# Side-chain swaps in a minibinder against a Flavobacteriales ABC transporter ATPase

The surface that the binder covers on this target, an ABC transporter ATPase from Flavobacteriales or possibly one domain of it, combines helices and loops, with exposed hydrophobic side chains set among charged ones. The binder has 63 residues and faces this surface with its second and third helices and the adjoining loops. All structures and outcomes here are computed, and every statement about binding rests on a prediction, not a measurement.

Target sequence: MQQSYNLFESLGNTSKVWLYLAERRLSDEEVRFTLENLSGFNATWSAHGKKLNSNATVLFNHIIVLAVDETLEVASGCSIDSSVHAIKKIGSALNVDFFNRMNVLVWNETDFMLVPFSQIRKNKGINYLNPLVSTLGEIRENWIIQS

Starting binder: QRSLRREIRRLARAIEKQGDPILAAYFRLARRLFRRLRSKSERRQLREVLAFIRQELREDERQ

The two are predicted to dock like this:
Amino acid sequence: MQQSYNLFESLGNTSKVWLYLAERRLSDEEVRFTLENLSGFNATWSAHGKKLNSNATVLFNHIIVLAVDETLEVASGCSIDSSVHAIKKIGSALNVDFFNRMNVLVWNETDFMLVPFSQIRKNKGINYLNPLVSTLGEIRENWIIQS
Amino acid sequence: QRSLRREIRRLARAIEKQGDPILAAYFRLARRLFRRLRSKSERRQLREVLAFIRQELREDERQ
């Protein structure tokens, strides 16, 4: 959890976020590859010809977090589609699906584990990362929730 | 889309009856996506969220 509460310190709490959960744990090498590609994408990511105030990273060897502080420039439909394309290209290169919504990350006090979402609905007391957060503030303050 | 709007309305009633707070949260995501669609990717996400909700409701009924 240390990785999330200082996430993207320069971006405001209202920053819009998108999450992309890998269907398996990524190796450290795969994380480095992903970070390099995300950095390249973010360097030119724009809406209507203007650079977006954005950042991206990989957390817990499992999840891509993409954020845009929309107080300046708001992401357009084309901008959102280009970001999805960038994630798909990374996934293809690593042979990893980032768009499967059937799993969540469960916290067991030492590490995160992929668990089918159906188990979360059927069992109480499970601490997991909320897959429905939409702002950076939610990630910083309330990302882990209990089933 | 008229079909998406109709499905959202139908699911609203099913979610209220079922009472599962997690499914309710997913349904709220679906409604936000529908109100503010900006891209093809968001429309696809909406359809996938709705399909997930439908699948979970069908599983609950069989139990």
């Amino acid at each position: 959890m240390q990785q999330s509460y200082n996430l993207f310190e320069s971006l405001g709490n209202t920053s819009k976020v998108w999450l992309y959960l890998a269907e398996r744990r990524l190796s450290d090498e795969e994380v480095r590859f992903t970070l390099e590609n995300l950095s390249g994408f973010n360097a030119t990511w724009s809406a209507h010809g203007k650079k977006l105030n954005s950042n991206a990273t990989v957390l817990f060897n499992h999840i891509i977090v993409l954020a845009v502080d929309e107080t300046l420039e708001v992401a357009s439909g084309c901008s959102i589609d280009s970001s999805v394309h960038a994630i798909k290209k990374i996934g293809s290169a690593l042979n990893v699906d980032f768009f499967n919504r059937m799993n969540v990350l469960v916290w067991n006090e030492t590490d995160f584990m992929l668990v089918p979402f159906s188990q979360i609905r059927k069992n109480k007391g499970i601490n997991y990362l909320n897959p429905l957060v939409s702002t950076l503030g939610e990630i910083r303050e309330n990302w882990i929730i209990q089933s | 889309q008229r079909s998406l709007r109709r499905e959202i309305r139908r699911l609203a009633r099913a979610i209220e009856k079922q009472g599962d707070p997690i499914l309710a949260a997913y349904f709220r995501l679906a409604r936000r996506l529908f109100r503010r669609l900006r891209s093809k990717s968001e429309r696809r996400q909406l359809r996938e969220v709705l399909a997930f909700i439908r699948q979970e409701l069908r599983e609950d009924e069989r139990q």

In the starting model, binder Ile22, Tyr26 and Phe52 gather around target Phe117, while binder Asp20, Glu56 and Asp60 pair with target Arg121. The start of binder helix 3 meets the target helix carrying Ile80 and Asp81. Every swap is in the binder, and each design is made from and compared with the working design, the highest-ranked sequence up to that point.

## The hydrophobic patch and its rim

Tyr26His is predicted to strengthen binding. In helix 2, histidine rests against target Phe117 and Leu132 just as tyrosine does, while binder Ser39 loses a hydrogen bond to target Asp81 elsewhere. The smaller ring may fit the patch more comfortably, although the contacts do not show why it is preferred. His26 enters the working design.

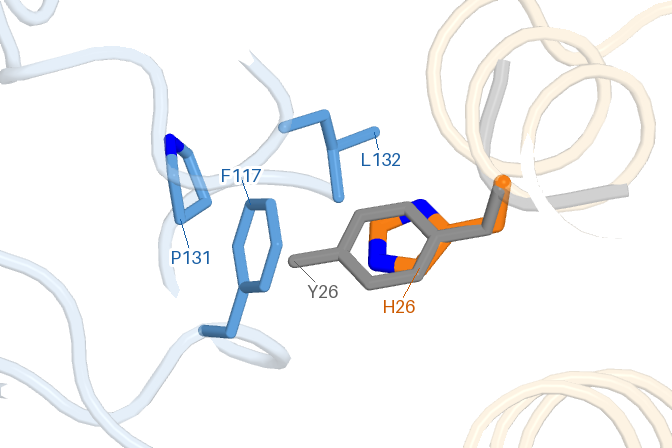
Tyr26His beside target Phe117, Pro131 and Leu132, with the old side chain in gray, the new one in orange and target residues in blue. The close-ups each come from a single predicted structure, whose polar contacts are dashed; the text goes by what most predictions agree on, which may be fewer bonds.

Gln55Glu scores about level with the working design. The glutamine in helix 3 only grazes target Met102, and the glutamate makes no lasting contact, so the added charge has no evident partner. Gln55 stays.

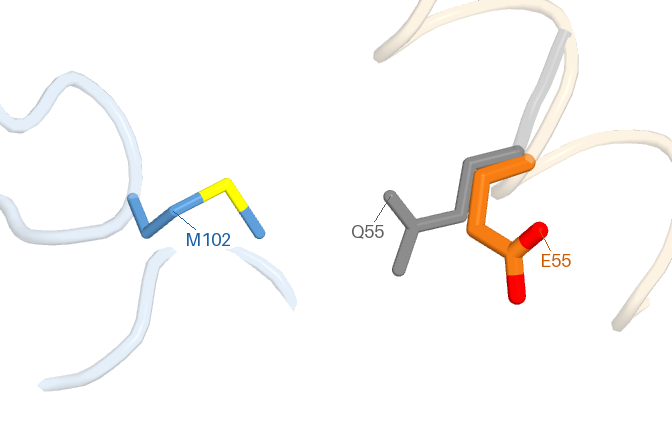
Gln55Glu near target Met102.

## Polar contacts along helix 3

Ser39Pro + Glu48Phe ranks far lower, and the binder can no longer be placed reliably on the target. In the working design, Ser39 lies in the loop before helix 3 against target Gly77 and Ile80, and Glu48 forms a salt bridge with target Arg101. Proline restricts the backbone and phenylalanine removes the charge pairing; either could be responsible.

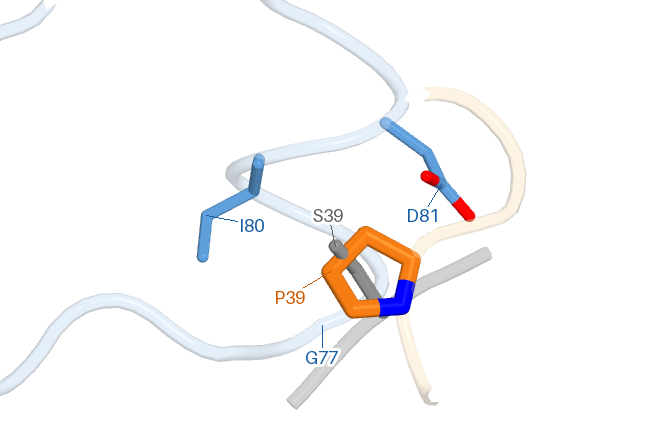
Ser39Pro with target Gly77, Ile80 and Asp81.

With Asp20Tyr + Glu56Gln, the modelled interface deteriorates sharply and the binding mode becomes uncertain. Both original residues, one in the loop before helix 2 and one in helix 3, form salt bridges with target Arg121. Neutralizing them together plausibly leaves that arginine poorly matched, but their separate effects are unknown.

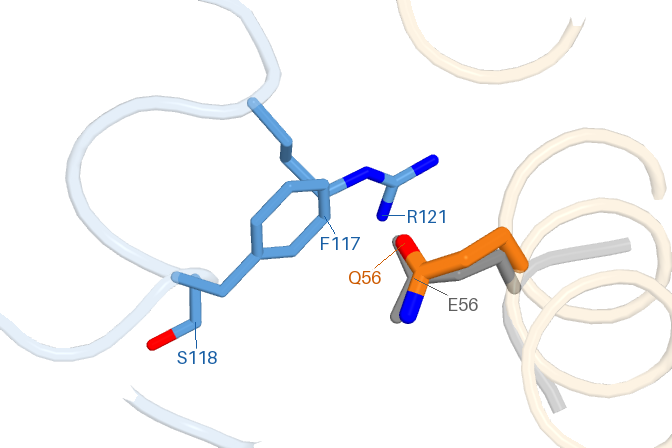
Glu56Gln with target Phe117, Ser118 and Arg121.

Glu48Gln + Ala51Ser is computed to be favorable. Position 48 gives up its salt bridge with target Arg101, but the glutamine lies along that arginine and hydrogen-bonds to the backbone of target Phe99. Unlike a charged carboxylate, an amide can donate a hydrogen bond to a backbone carbonyl. Neither alanine nor serine at 51 keeps steady contact with the target, which points toward Gln48 without isolating it. Both swaps are carried forward.

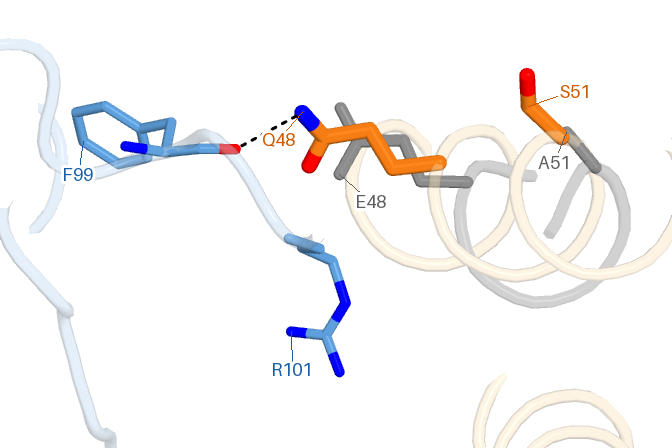
Glu48Gln + Ala51Ser with target Phe99 and Arg101.

Ser41Gly is predicted to weaken binding. Near the start of helix 3, the serine hydrogen-bonds to target Asp81 through both backbone and side chain, and touches target Val84. Glycine retains only the backbone bond. Elsewhere, binder Gln55 settles against target Met102 while binder Ile22 leaves target Ile120. The missing hydroxyl and a more flexible helix start are likely costs, and Ser41 stays.

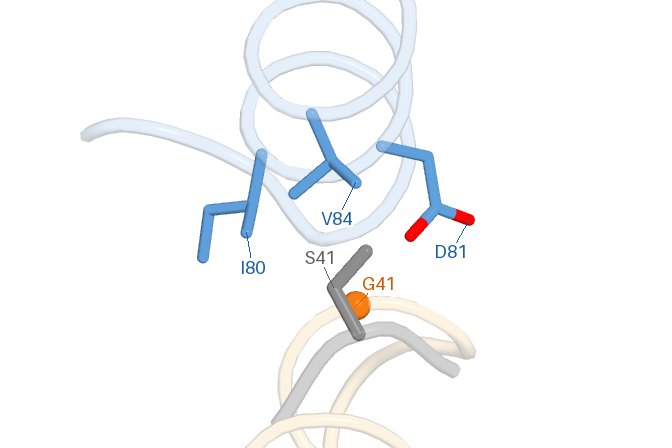
Ser41Gly with target Ile80, Asp81 and Val84.

## Around target Arg121, Phe117 and Asp81

Asp60Gly scores far below the working design, leaving no dependable model of the complex. The aspartate, near the end of helix 3, forms a salt bridge with target Arg121. Glycine removes that pairing and also favors helix fraying, so the loss may be both electrostatic and structural.

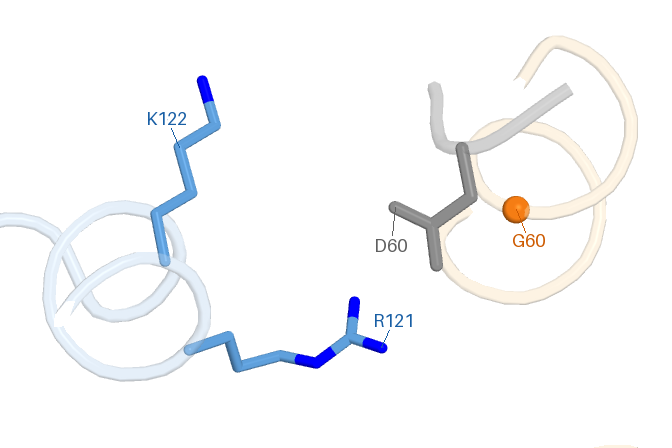
Asp60Gly with target Arg121 and Lys122.

His26Pro is computed to be strongly unfavorable, and the binder's position is no longer well defined. Proline cannot reproduce the flat ring that histidine or tyrosine presents to target Phe117 and Leu132. It also lacks the backbone NH needed within a helix, and probably distorts helix 2.

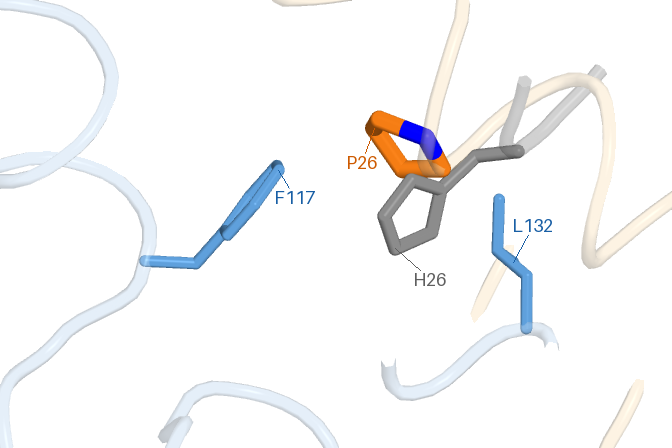
His26Pro with target Phe117 and Leu132.

Leu23Asp + Ser41Asn ranks much lower, with no trustworthy docked arrangement. Leu23 in helix 2 ordinarily lies against target Arg121. Aspartate offers a complementary charge but removes the nonpolar surface, in a region already rich in binder acids. Asparagine may be too large to copy the fit of Ser41 against target Asp81 and Val84. The pair does not reveal which swap matters more.

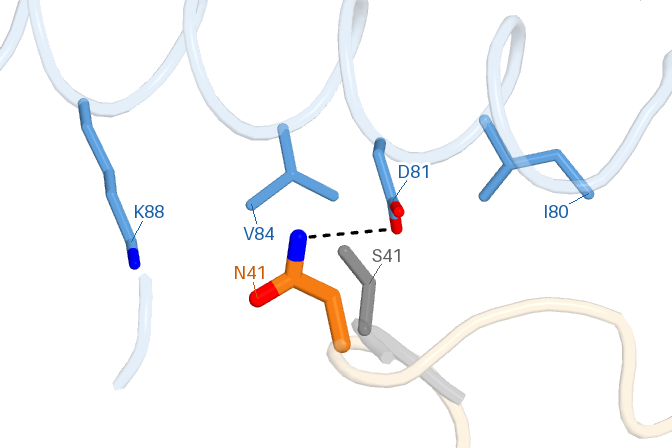
Ser41Asn with target Ile80, Asp81, Val84 and Lys88.

Lys40Arg leaves predicted binding essentially unchanged. Both residues hydrogen-bond to target Asp81 through the backbone at the start of helix 3, a contact that does not call for either side chain in particular. The working design keeps Lys40.

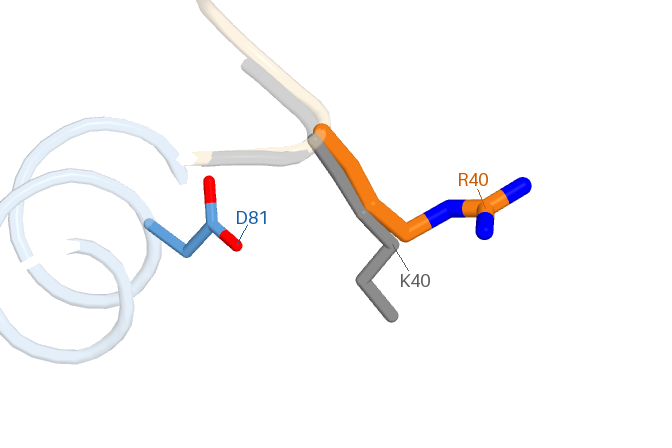
Lys40Arg beside target Asp81.

For Ile22Leu + Glu56Ile, the modelled interface deteriorates. Leucine preserves the contacts of Ile22 with target Phe117, Ile120 and Arg121. Isoleucine at 56 still touches Arg121 but loses the salt bridge and the contact with target Ser118. Other contacts shift too: binder Leu23 leaves Arg121 and Gln48 loses its bond to target Phe99, while binder Ser39 and Glu42 engage target Asp81 and Ile80, respectively. The lost charge pairing is a plausible cause, though it is not isolated.

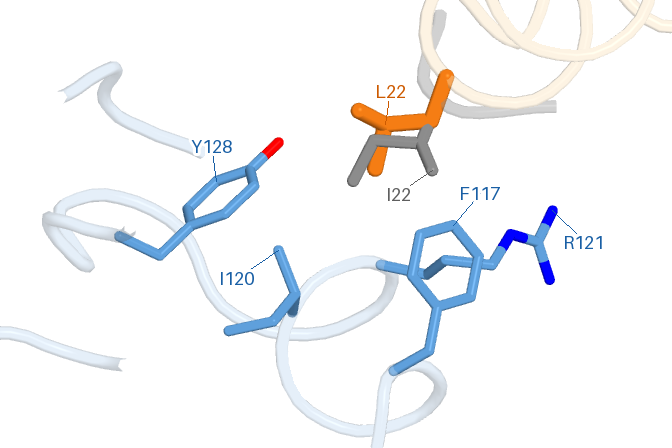
Ile22Leu with target Phe117, Ile120, Arg121 and Tyr128.

Glu56Asn is predicted to weaken binding greatly, and the model no longer settles on a reliable placement. Asparagine is neutral and shorter than the glutamate that reaches target Ser118 and Arg121. Because the design containing Ile56 remains docked without the salt bridge, charge is probably only part of the explanation; asparagine also offers less nonpolar surface and suits a helix poorly.

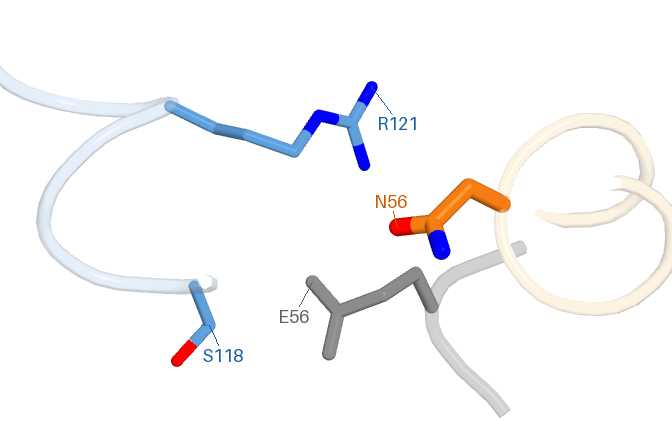
Glu56Asn with target Ser118 and Arg121.

Lys40Arg + Gln48Ile scores well below the working design, a large drop. Isoleucine still lies against target Arg101 but cannot make the hydrogen bond to the Phe99 backbone. Arg40 only brushes target Asp81, whereas binder Ser39 regains its bond to that residue. Since Lys40Arg alone makes little difference, Gln48Ile is the likelier cause, supporting a role for the amide at 48.

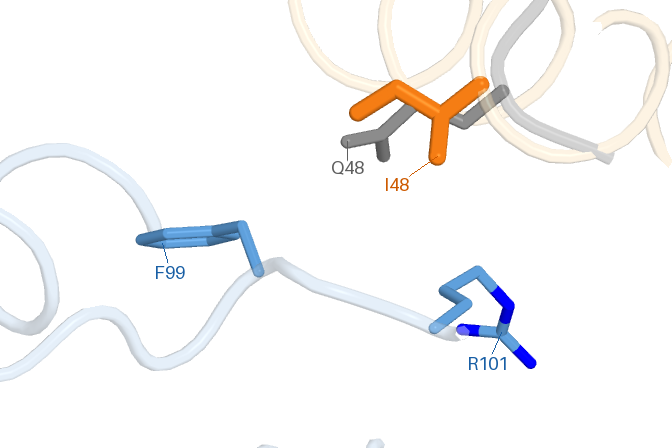
Gln48Ile with target Phe99 and Arg101.

## The connecting loop and helix 1

Arg38Trp + Asp60Trp ranks far lower, and the predicted complex is unreliable. Arg38, in the loop between helices 2 and 3, normally pairs with target Glu70, hydrogen-bonds to the backbone of target Ala75 and touches target Ile80. Tryptophan cannot supply its charge, nor the charge that Asp60 presents to target Arg121. Swapping Asp60 alone for glycine is already very costly, so this design does not establish how much Arg38 contributes.

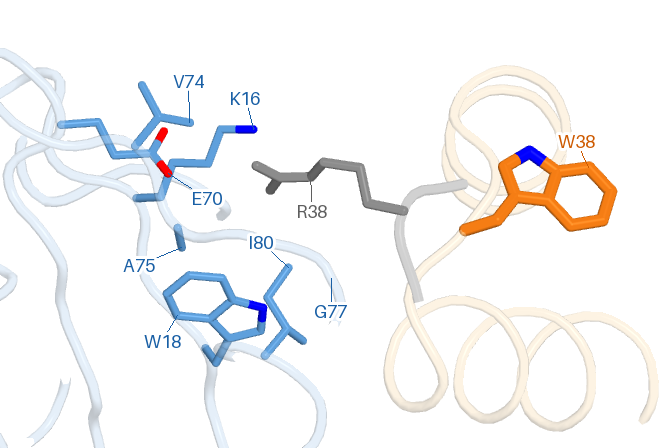
Arg38Trp, laid onto the earlier design's pose, with target Lys16, Glu70, Ala75 and Ile80.

Ser3Thr is computed to be neutral. Neither side chain at this position in helix 1 makes a persistent contact with the target, consistent with the indifference to an added methyl group. The swap is not retained.

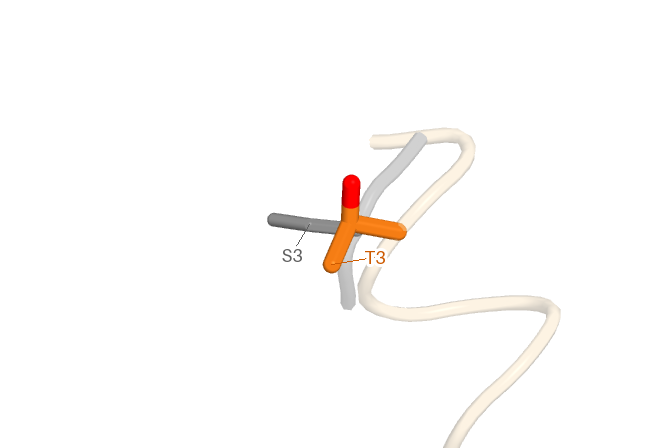
Ser3Thr, with no target residue close enough to be drawn.

## Helix 2 and the neighboring face of helix 3

With Ala25Asn, the modelled interface improves markedly. The residue itself does little directly: alanine skims target Leu132, and asparagine skims target Ile145. The larger changes lie along helix 2, where binder Ile22 now meets target Ser147, Leu29 rests on target Leu132, and Arg32 forms a salt bridge with target Glu138. Binder Lys40 loses its backbone bond to target Asp81. The pattern suggests that helix 2 seats differently and engages more of the target, although how asparagine brings this about is unclear. Asn25 joins the working design.

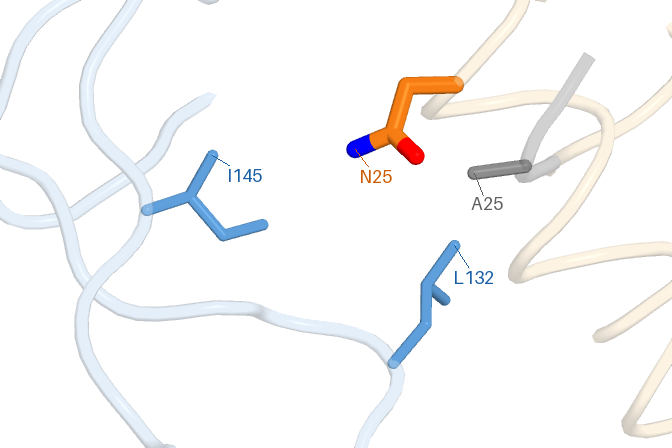
Ala25Asn with target Leu132 and Ile145.

Lys40Arg + Gln45Val is computed to be highly unfavorable. Position 40 makes only glancing contact with target Asp81 in either form. Gln45 both touches and hydrogen-bonds to target Arg101, and valine keeps only the touch. In helix 2, binder Leu33 leaves target Leu132 and Arg36 leaves target Lys16 and Ser134, although Arg32 gains a bond to Ser134. Lys40Arg is neutral in an earlier background, so suspicion falls on valine, which is nonpolar and less suited to a helix.

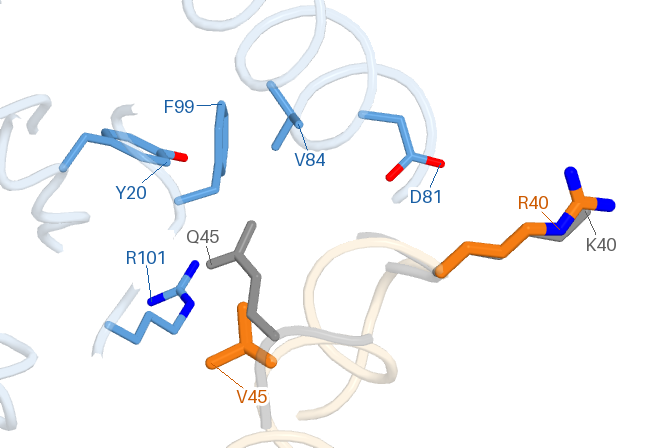
Gln45Val + Lys40Arg with target Asp81, Val84, Phe99 and Arg101.

Ile22Thr ranks about the same as the working design. Threonine shares the branched shape of isoleucine and maintains the contacts with target Phe117, Arg121 and Ser147, so a fully hydrophobic residue seems unnecessary here. Farther away, target Lys16 loses its bonds to binder Arg36 and Glu42, but also its like-charge proximity to Arg38. Ile22 stays.

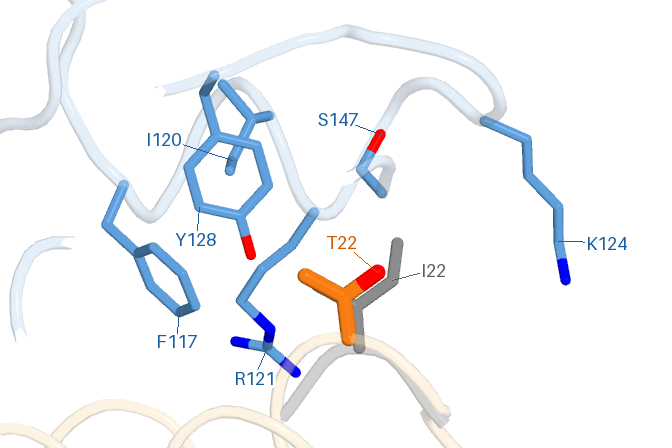
Ile22Thr with target Phe117, Ile120, Arg121 and Ser147.

Leu29Tyr scores below the working design. Tyrosine still meets target Leu132, but binder Leu33 no longer does, and binder Arg36 moves away from target Lys16. New hydrogen bonds, from binder Arg32 to target Ser134 and from Gln48 to target Arg101, do not compensate. The bulkier ring may hold this part of helix 2 off the surface, and Leu29 is kept.

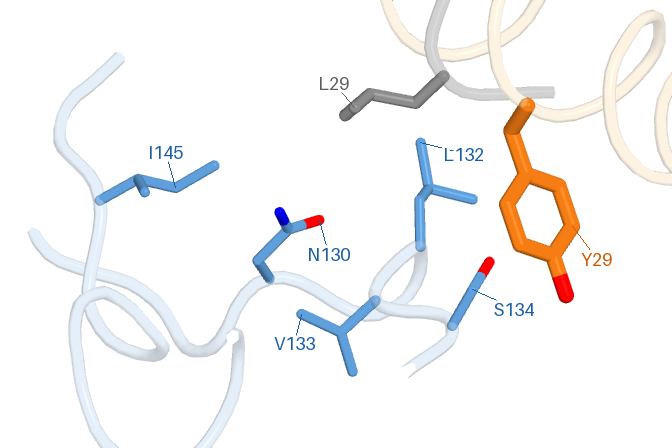
Leu29Tyr with target Asn130, Leu132, Val133 and Ser134.

## The complete interface

The best design overall carries Ala25Asn + Tyr26His + Glu48Gln + Ala51Ser. It ranks far above the starting binder, and its interface is predicted with confidence.

Final binder: QRSLRREIRRLARAIEKQGDPILANHFRLARRLFRRLRSKSERRQLRQVLSFIRQELREDERQ

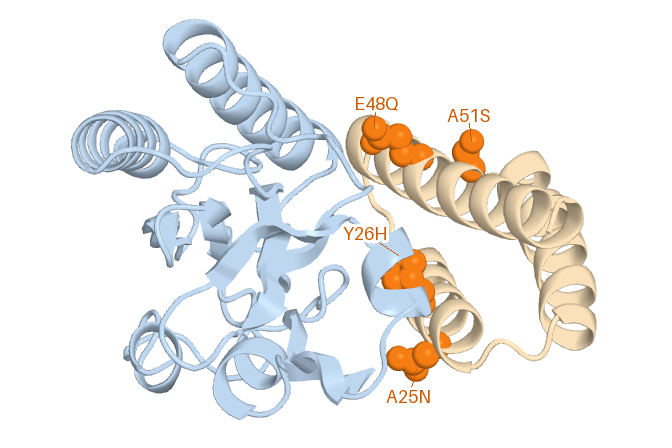
The whole final complex, with the target in pale blue, the binder in pale orange and the side chains that differ from the start as orange spheres.

The predictions favor a binder that covers target Phe117 and Leu132 with intact helices, using binder positions 22, 26, 29, 33, 49 and 52. Histidine is preferred to tyrosine at 26 and leucine to tyrosine at 29, while 22 accepts isoleucine or threonine. Asparagine at 25 is favored, apparently for how it seats helix 2, with Arg32 reaching target Glu138.

Around this patch, the models favor specific polar partners. Target Arg121 is best served by acidic binder residues, with the clearest evidence for Glu56 and Asp60; Asp20 and the nonpolar Leu23 complete that site. Target Phe99 and Arg101 suit glutamines at binder positions 48 and 45, and target Asp81 suits the small hydroxyl of Ser41. Binder Arg38 links to target Glu70 and Ala75, though its own importance is unresolved. Positions 3, 40 and 55 tolerate the conservative swaps tried.

The predictions argue against proline within helix 2, glycine at 41 or 60, removal of the acids around target Arg121, and nonpolar replacements for the glutamines that hydrogen-bond beside target Arg101.